A phenylalanine sits among arginines on a helical face of the target, a DUF222 domain-containing protein from Streptomycetaceae. An 88-residue minibinder meets this greasy, positively charged site. All structures and outcomes here are model predictions, and none comes from an experiment.

Target sequence: MNSADRLSRVDALLGIAVDGAAAAIPGGPGDVSAPHNRAAAFLLRRALEDRLDSILGARHPVLLRCAARTRIAWLAQHVGTASAGRYATTWHCLSLACHYHRSVLPPTRAELRGWRDDVAAVLRELPTP

Starting binder: MSDEQKKLYLEVFKEIVESLFDEIDFEDLSDEDKEKIKEELFEAAKKGNIEKIKEILRKIKPDPVQKESFKSQIEDYLLFLISSQENQ

Predicted complex (target, then binder):
């Protein structure tokens, strides 16, 4: 699955919202929107990671084994600190959303749509492999 | 639910499983073992066999720090799959 396919699947997941279940307590029992939102966060983070992995595989494959911070530092040297910063910030927000704890509210659909647009913008800024 | 929606959920399940197996360290699992377990999960998900998925998840041992995050993320998606499969 490529990053464009992941964005399409995110749009499909966020569009499926179960109307009746929307009345359930957010993050509580019976909240069926939380699985869609969590899955959307996973796909969005994967879209960012897959693009960077593809760039590194083509240009600096040894870094594929390095931690995310090292790979992002390399990205800053190659696309500039502004674009790498947007990647890092967006990736961090999505990582928090992926690691949802039951005692913390899940991300809202509006937040995920905003992050979806942020991911699309980052993907447009990054070089193609 | 529609065949298109069922296909979407299975593809998303595969992506989540691949991502988590890449992110999380598992005790006593070789790369060959990981691929075999992923294949079993994908086949169970195709059949909607939620009890088989739960059985497989009980057998694997993520790093203790990551264990509850891994289990919770898969279980949330399993509850979603159960809800969608019951309407077939």
């Amino acid at each position: 699955m490529n990053s464009a396919d992941r964005l399409s699947r995110v749009d499909a997941l966020l569009g499926i919202a179960v109307d009746g279940a929307a009345a359930a307590i957010p993050g509580g029992p019976g909240d069926v929107s939380a699985p869609h939102n969590r899955a959307a966060a996973f796909l969005l983070r994967r879209a960012l990671e897959d693009r960077l992995d593809s760039i590194l595989g083509a240009r600096h494959p040894v870094l594929l084994r390095c931690a995310a911070r090292t790979r992002i530092a390399w990205l800053a040297q190659h696309v500039g600190t502004a674009s790498a910063g947007r990647y890092a910030t967006t990736w961090h927000c999505l990582s928090l959303a992926c690691h949802y704890h039951r005692s913390v509210l899940p991300p809202t659909r509006a937040e995920l749509r905003g992050w979806r647009d942020d991911v699309a913008a980052v993907l447009r800024e990054l070089p193609t492999p | 639910m529609s065949d298109e929606q069922k296909k979407l959920y299975l593809e998303v399940f595969k992506e989540i499983v691949e991502s988590l197996f890449d992110e999380i360290d598992f005790e006593d699992l070789s790369d060959e073992d990981k691929e075999k377990i992923k294949e079993e999960l994908f086949e169970a998900a195709k059949k909607g066999n939620i009890e088989k998925i739960k059985e497989i998840l009980r057998k694997i041992k993520p790093d203790p720090v990551q264990k509850e995050s891994f289990k919770s993320q898969i279980e949330d998606y399993l509850l979603f799959l159960i809800s969608s499969q019951e309407n077939q």

The binder's first helix runs past the target's L13, L43 and that phenylalanine, F42, pairing acidic side chains with R6, R9, R45 and R46. Its fourth helix lies against target P35, H36 and A39. Mutations always refer to the binder, and each mutant is built from and compared with the running best.

## A shorter acid

What happens with E15D, in the first helix? Predicted binding is reduced. Aspartate keeps the salt bridge to target R6 and adds one to R9, but no longer touches M1. Its shorter reach may cost more than the new pairing returns.

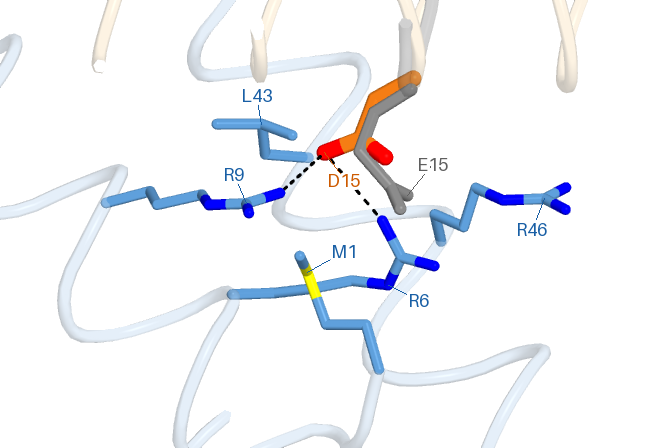
E15D near target M1, R6, R9 and L43, with the old side chain gray, the new one orange and target residues blue. Each close-up shows one of several predicted models, with close polar atoms joined by dashes; the text follows the consensus of the predictions, so the two can differ.

## Polar substitutions

How do Y9N, V12H and S69N fare together? They are expected to hurt badly. Binder Y9 and V12 cover target L13, while Y9 and S69 hydrogen-bond to target H36 and H99, respectively. The mutant cannot be placed reliably, so lost hydrophobic cover is only a possible explanation.

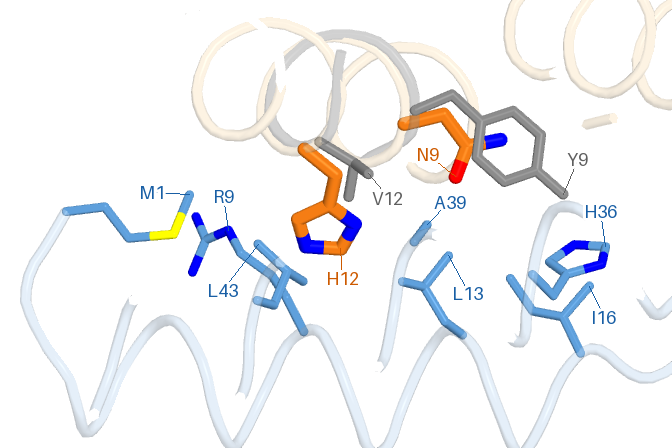
V12H and Y9N laid onto the earlier pose, near target L13, I16 and H36.

## Lysine near the N-terminus

What does Q5K do? Predicted binding is improved, and this mutant becomes the running best. Both side chains rest against target I16, so the contacts leave the gain unexplained.

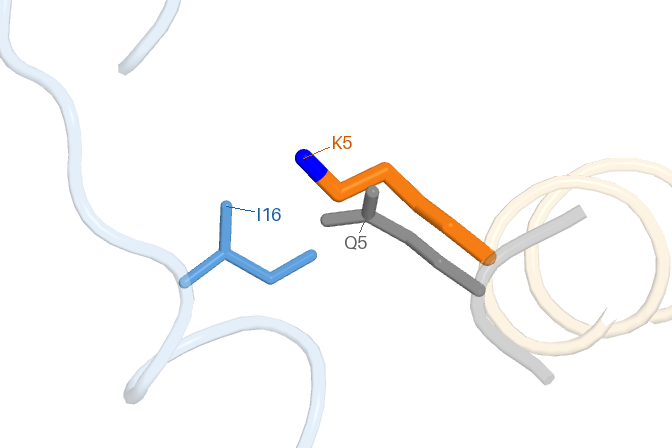
Q5K beside target I16.

## Serine to valine

Does S19V suit the middle of the first helix? It is expected to hurt. Valine touches target F42 and R46 but cannot make serine's hydrogen bond to R45. Binder L20 also leaves F42, suggesting that the neighbors fit less well.

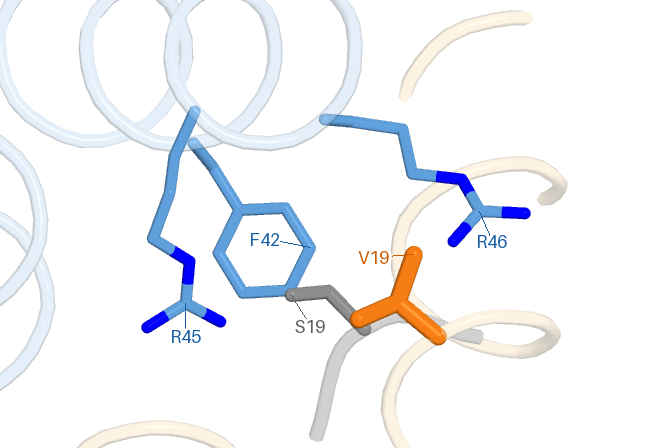
S19V with target F42, R45 and R46.

## Two rings and an acid

What comes of L8F, Q73D and Y77F? Together they improve predicted binding, and all three carry forward. In a shifted pose, F8 covers target R9, A12 and L13, as leucine did. Position 73 trades contact with target F42 for a salt bridge to R38, and position 77 moves from P35 and A39 to R38, A39 and F42. Charge pairing and aromatic packing may both contribute, but no mutation can take sole credit.

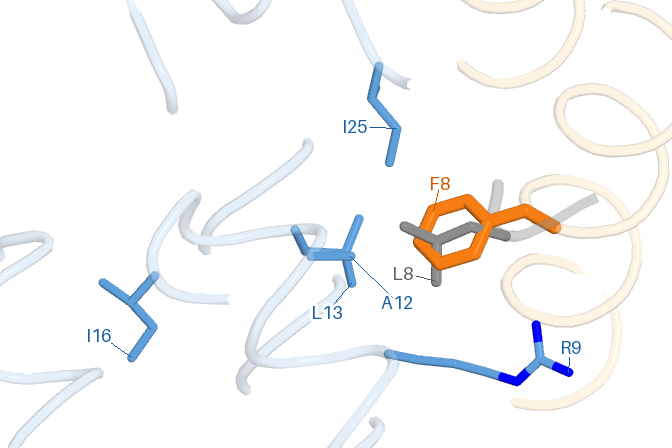
L8F near target R9, A12 and L13.

## A ring at position 78

Does L78F, in the fourth helix, matter? Predicted binding is essentially unchanged, and leucine stays. Neither side chain makes lasting contact with the target.

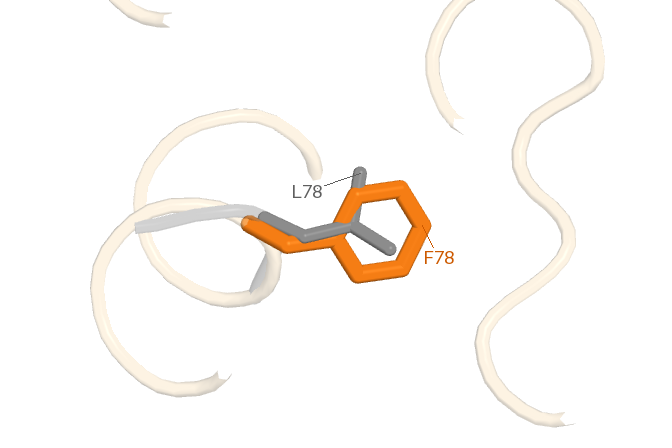
L78F, with no target residue near enough to draw.

## Valine in a new setting

How does S19V fare on the updated binder? Predicted binding is sharply reduced. The hydrogen bond to target R45 again gives way to contact with R46. The pose shifts, and binder E15 loses its salt bridge to R46, which may add to the cost.

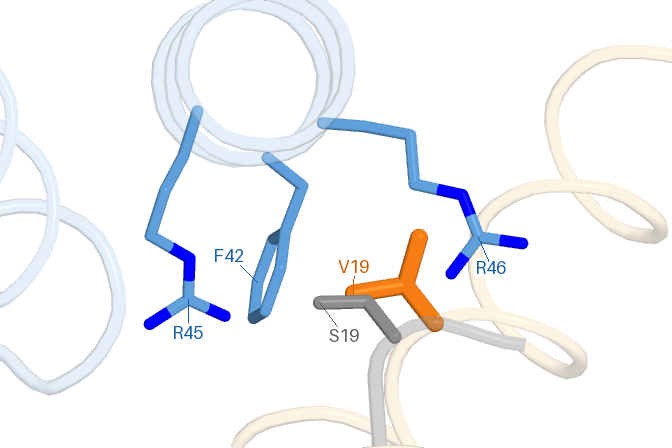
S19V among target F42, R45 and R46.

## Shorter acids and a charge reversal

What about E15D, E23D and D73K? The combination is expected to hurt. D15 keeps its bridge to target R6 but loses the one to R46, and D23 keeps R45 but loses the hydrogen bond to H99. K73 gives up the R38 bridge for target F42, Y100 and the C98 backbone, apparently too little compensation.

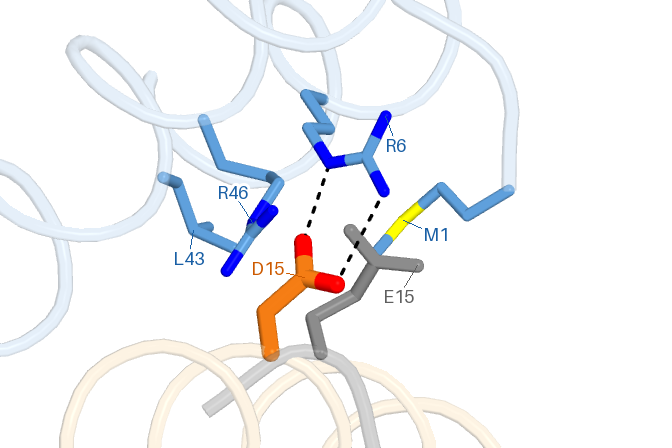
E15D near target M1, R6, L43 and R46.

## Positions 19, 23 and 73

Where do S19V, E23D and D73K lead? Predicted binding falls steeply. V19 lacks the hydrogen bond to target R45, and neither D23 nor K73 holds a steady contact in the shifted pose. Losing the salt bridges to both R45 and R38 is a plausible cause.

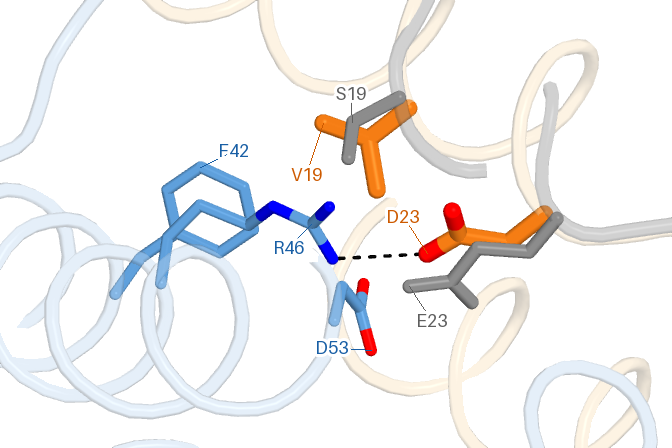
S19V and E23D near target F42, R46 and D53, with the old binder laid onto the new pose.

## The reversal alone

What does D73K do by itself? It greatly reduces predicted binding. Lysine touches target F42 and hydrogen-bonds to H99, but it forfeits the R38 salt bridge and brings a positive charge close to R45. Binder F77 also leaves R38 and A39. This arginine-rich patch appears to prefer the acid.

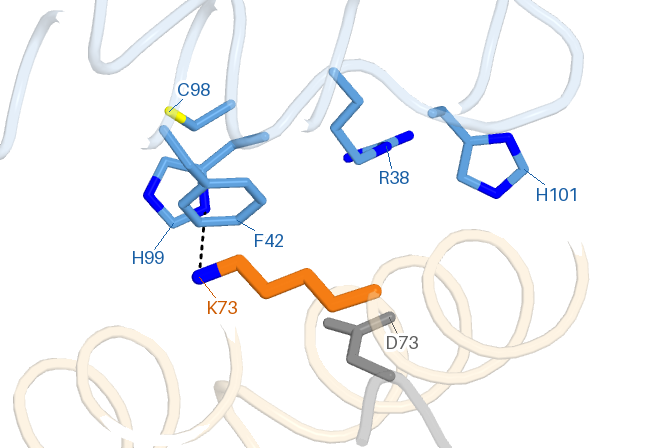
D73K near target R38, F42 and H99.

## Exchanging phenylalanines

How does the binder respond to F8R, E18D and F80M? They are expected to hurt considerably. R8 hydrogen-bonds through backbone with target R9 but leaves A12 and L13, and D18 only grazes R46. M80 keeps the contacts with target P35 and H36 and adds A39. Lost hydrophobic cover at position 8 is a suspect, though it is not tested alone.

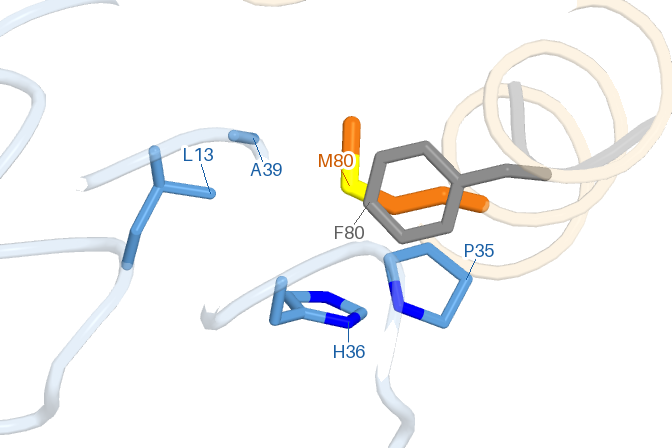
F80M beside target P35, H36 and A39.

## Replacing two glutamates

What follows from E15S, E23L and F80W? Predicted binding is much reduced, and no dependable pose emerges. The glutamates pair with target R6, R45 and R46, which neutral side chains cannot do in the same way. Tryptophan also adds bulk where F80 meets P35 and H36, so the cause remains uncertain.

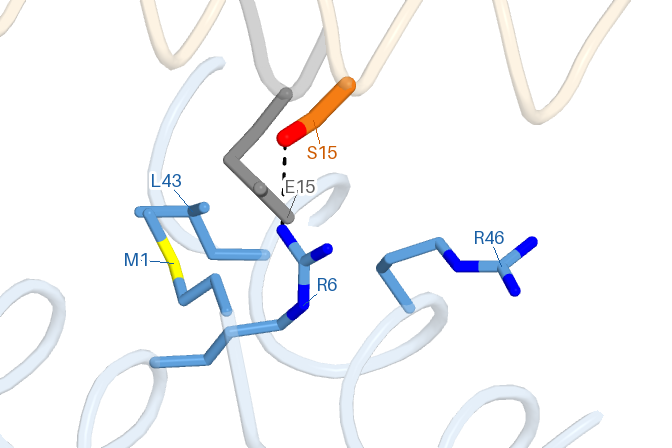
E15S near target M1, R6, L43 and R46.

## Along the first helix

What happens when E15D and S19V are joined by D22N? Predicted binding is improved, and the trio enters the running best. D15 keeps the bridges to target R6 and R46, V19 lies against F42, R45 and R46, and binder V12 gains L43. N22 gives up a bridge to R46 and merely brushes R46, E49 and D53.

E15D and S19V each lower predicted binding when tried alone, so context matters. Removing a negative charge near target E49 and D53 may let the helix settle, but D22N is never isolated.

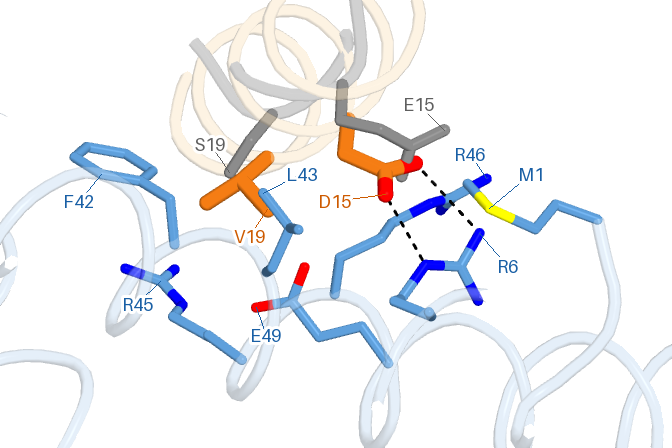
E15D and S19V with target R6, F42, L43, R45 and R46.

## Lysine in the revised binder

How does D73K behave now? It is expected to hurt severely. The bridge to target R38 disappears, and lysine only skims H99. As the pose shifts, binder D15 loses R46, suggesting that D73 helps position both helices.

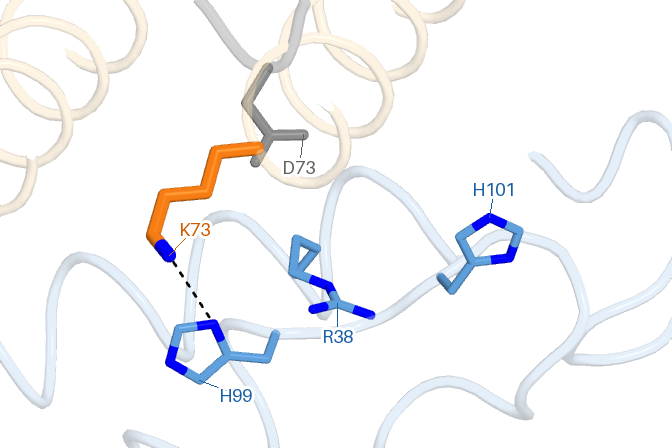
D73K near target R38, H99 and H101.

## Positions 23, 72 and 73

What is the effect of E23D, S72N and D73K? Predicted binding drops markedly. D23 retains its polar links to target R45 and H99, N72 newly reaches R102, and K73 hydrogen-bonds to the Y100 backbone. These seem not to offset the lost bridges from D73 to R38 and from D15 to R46.

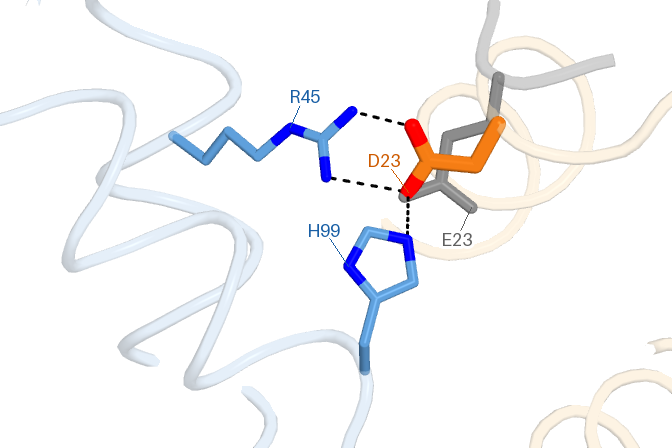
E23D beside target R45 and H99.

## A loop and the fourth helix

What do D28G, D73K and D76E bring? A large reduction in predicted binding. Loop position 28 stays clear of the target. Previously unengaged, position 76 takes over the bridge to target R38, but K73 sits near the like charge of R45 and binder D15 loses R46. A bridge from elsewhere is apparently insufficient in this mutant.

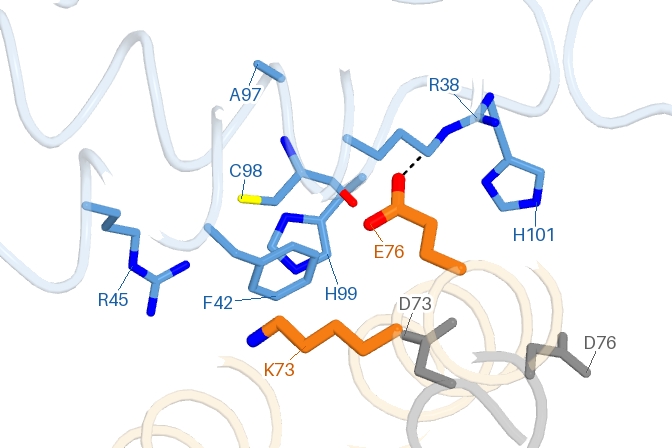
D73K and D76E near target R38, F42 and R45.

## A longer amide

What does the extra methylene of N22Q do? It is expected to hurt a great deal. Glutamine turns a glancing contact with target R46 into a hydrogen bond, but binder D15 loses packing with R6 and R46, and V12 leaves L43. The new bond may come at the expense of the helix's overall fit.

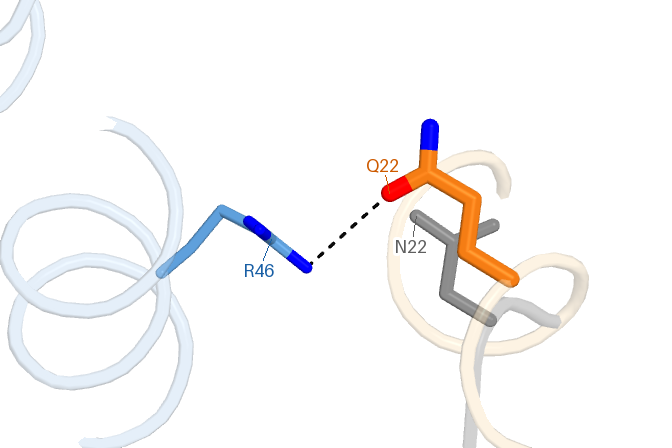
N22Q beside target R46, with the old binder laid onto the new pose.

The best design carries Q5K, L8F, E15D, S19V, D22N, Q73D and Y77F. Its predicted binding is greatly improved over the start, and its interface is modelled with confidence.

Final binder: MSDEKKKFYLEVFKDIVEVLFNEIDFEDLSDEDKEKIKEELFEAAKKGNIEKIKEILRKIKPDPVQKESFKSDIEDFLLFLISSQENQ

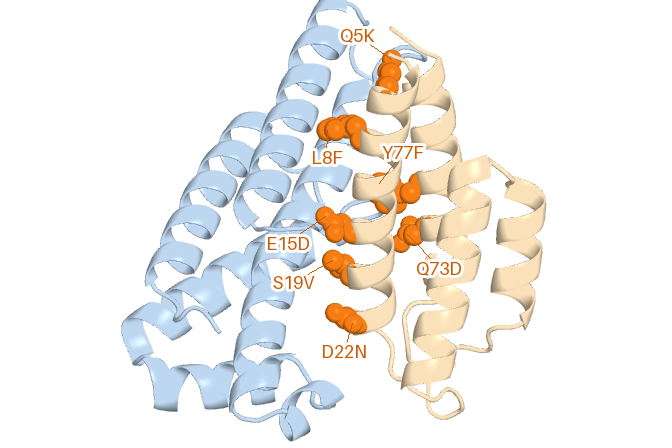
The final complex, with the target pale blue, the binder pale orange and side chains that differ from the start as orange spheres.

For this target, the predictions favor hydrophobic packing flanked by acids. Binder F8 and V12 cover target L13, binder I16, V19, L20 and F77 gather around F42, and F80 rests on P35 and H36, with Y9 hydrogen-bonding to H36. Among the acids, D15 pairs with target R6 and R46, E23 with R45, and D73 with R38.

The predictions favor D15 and V19 only in combination with the short, neutral N22. They argue most clearly against lysine at 73 and glutamine at 22. Less certainly, because those mutations come in groups, they discourage polar replacements at 8, 9 and 12 and removal of the acids at 15 and 23.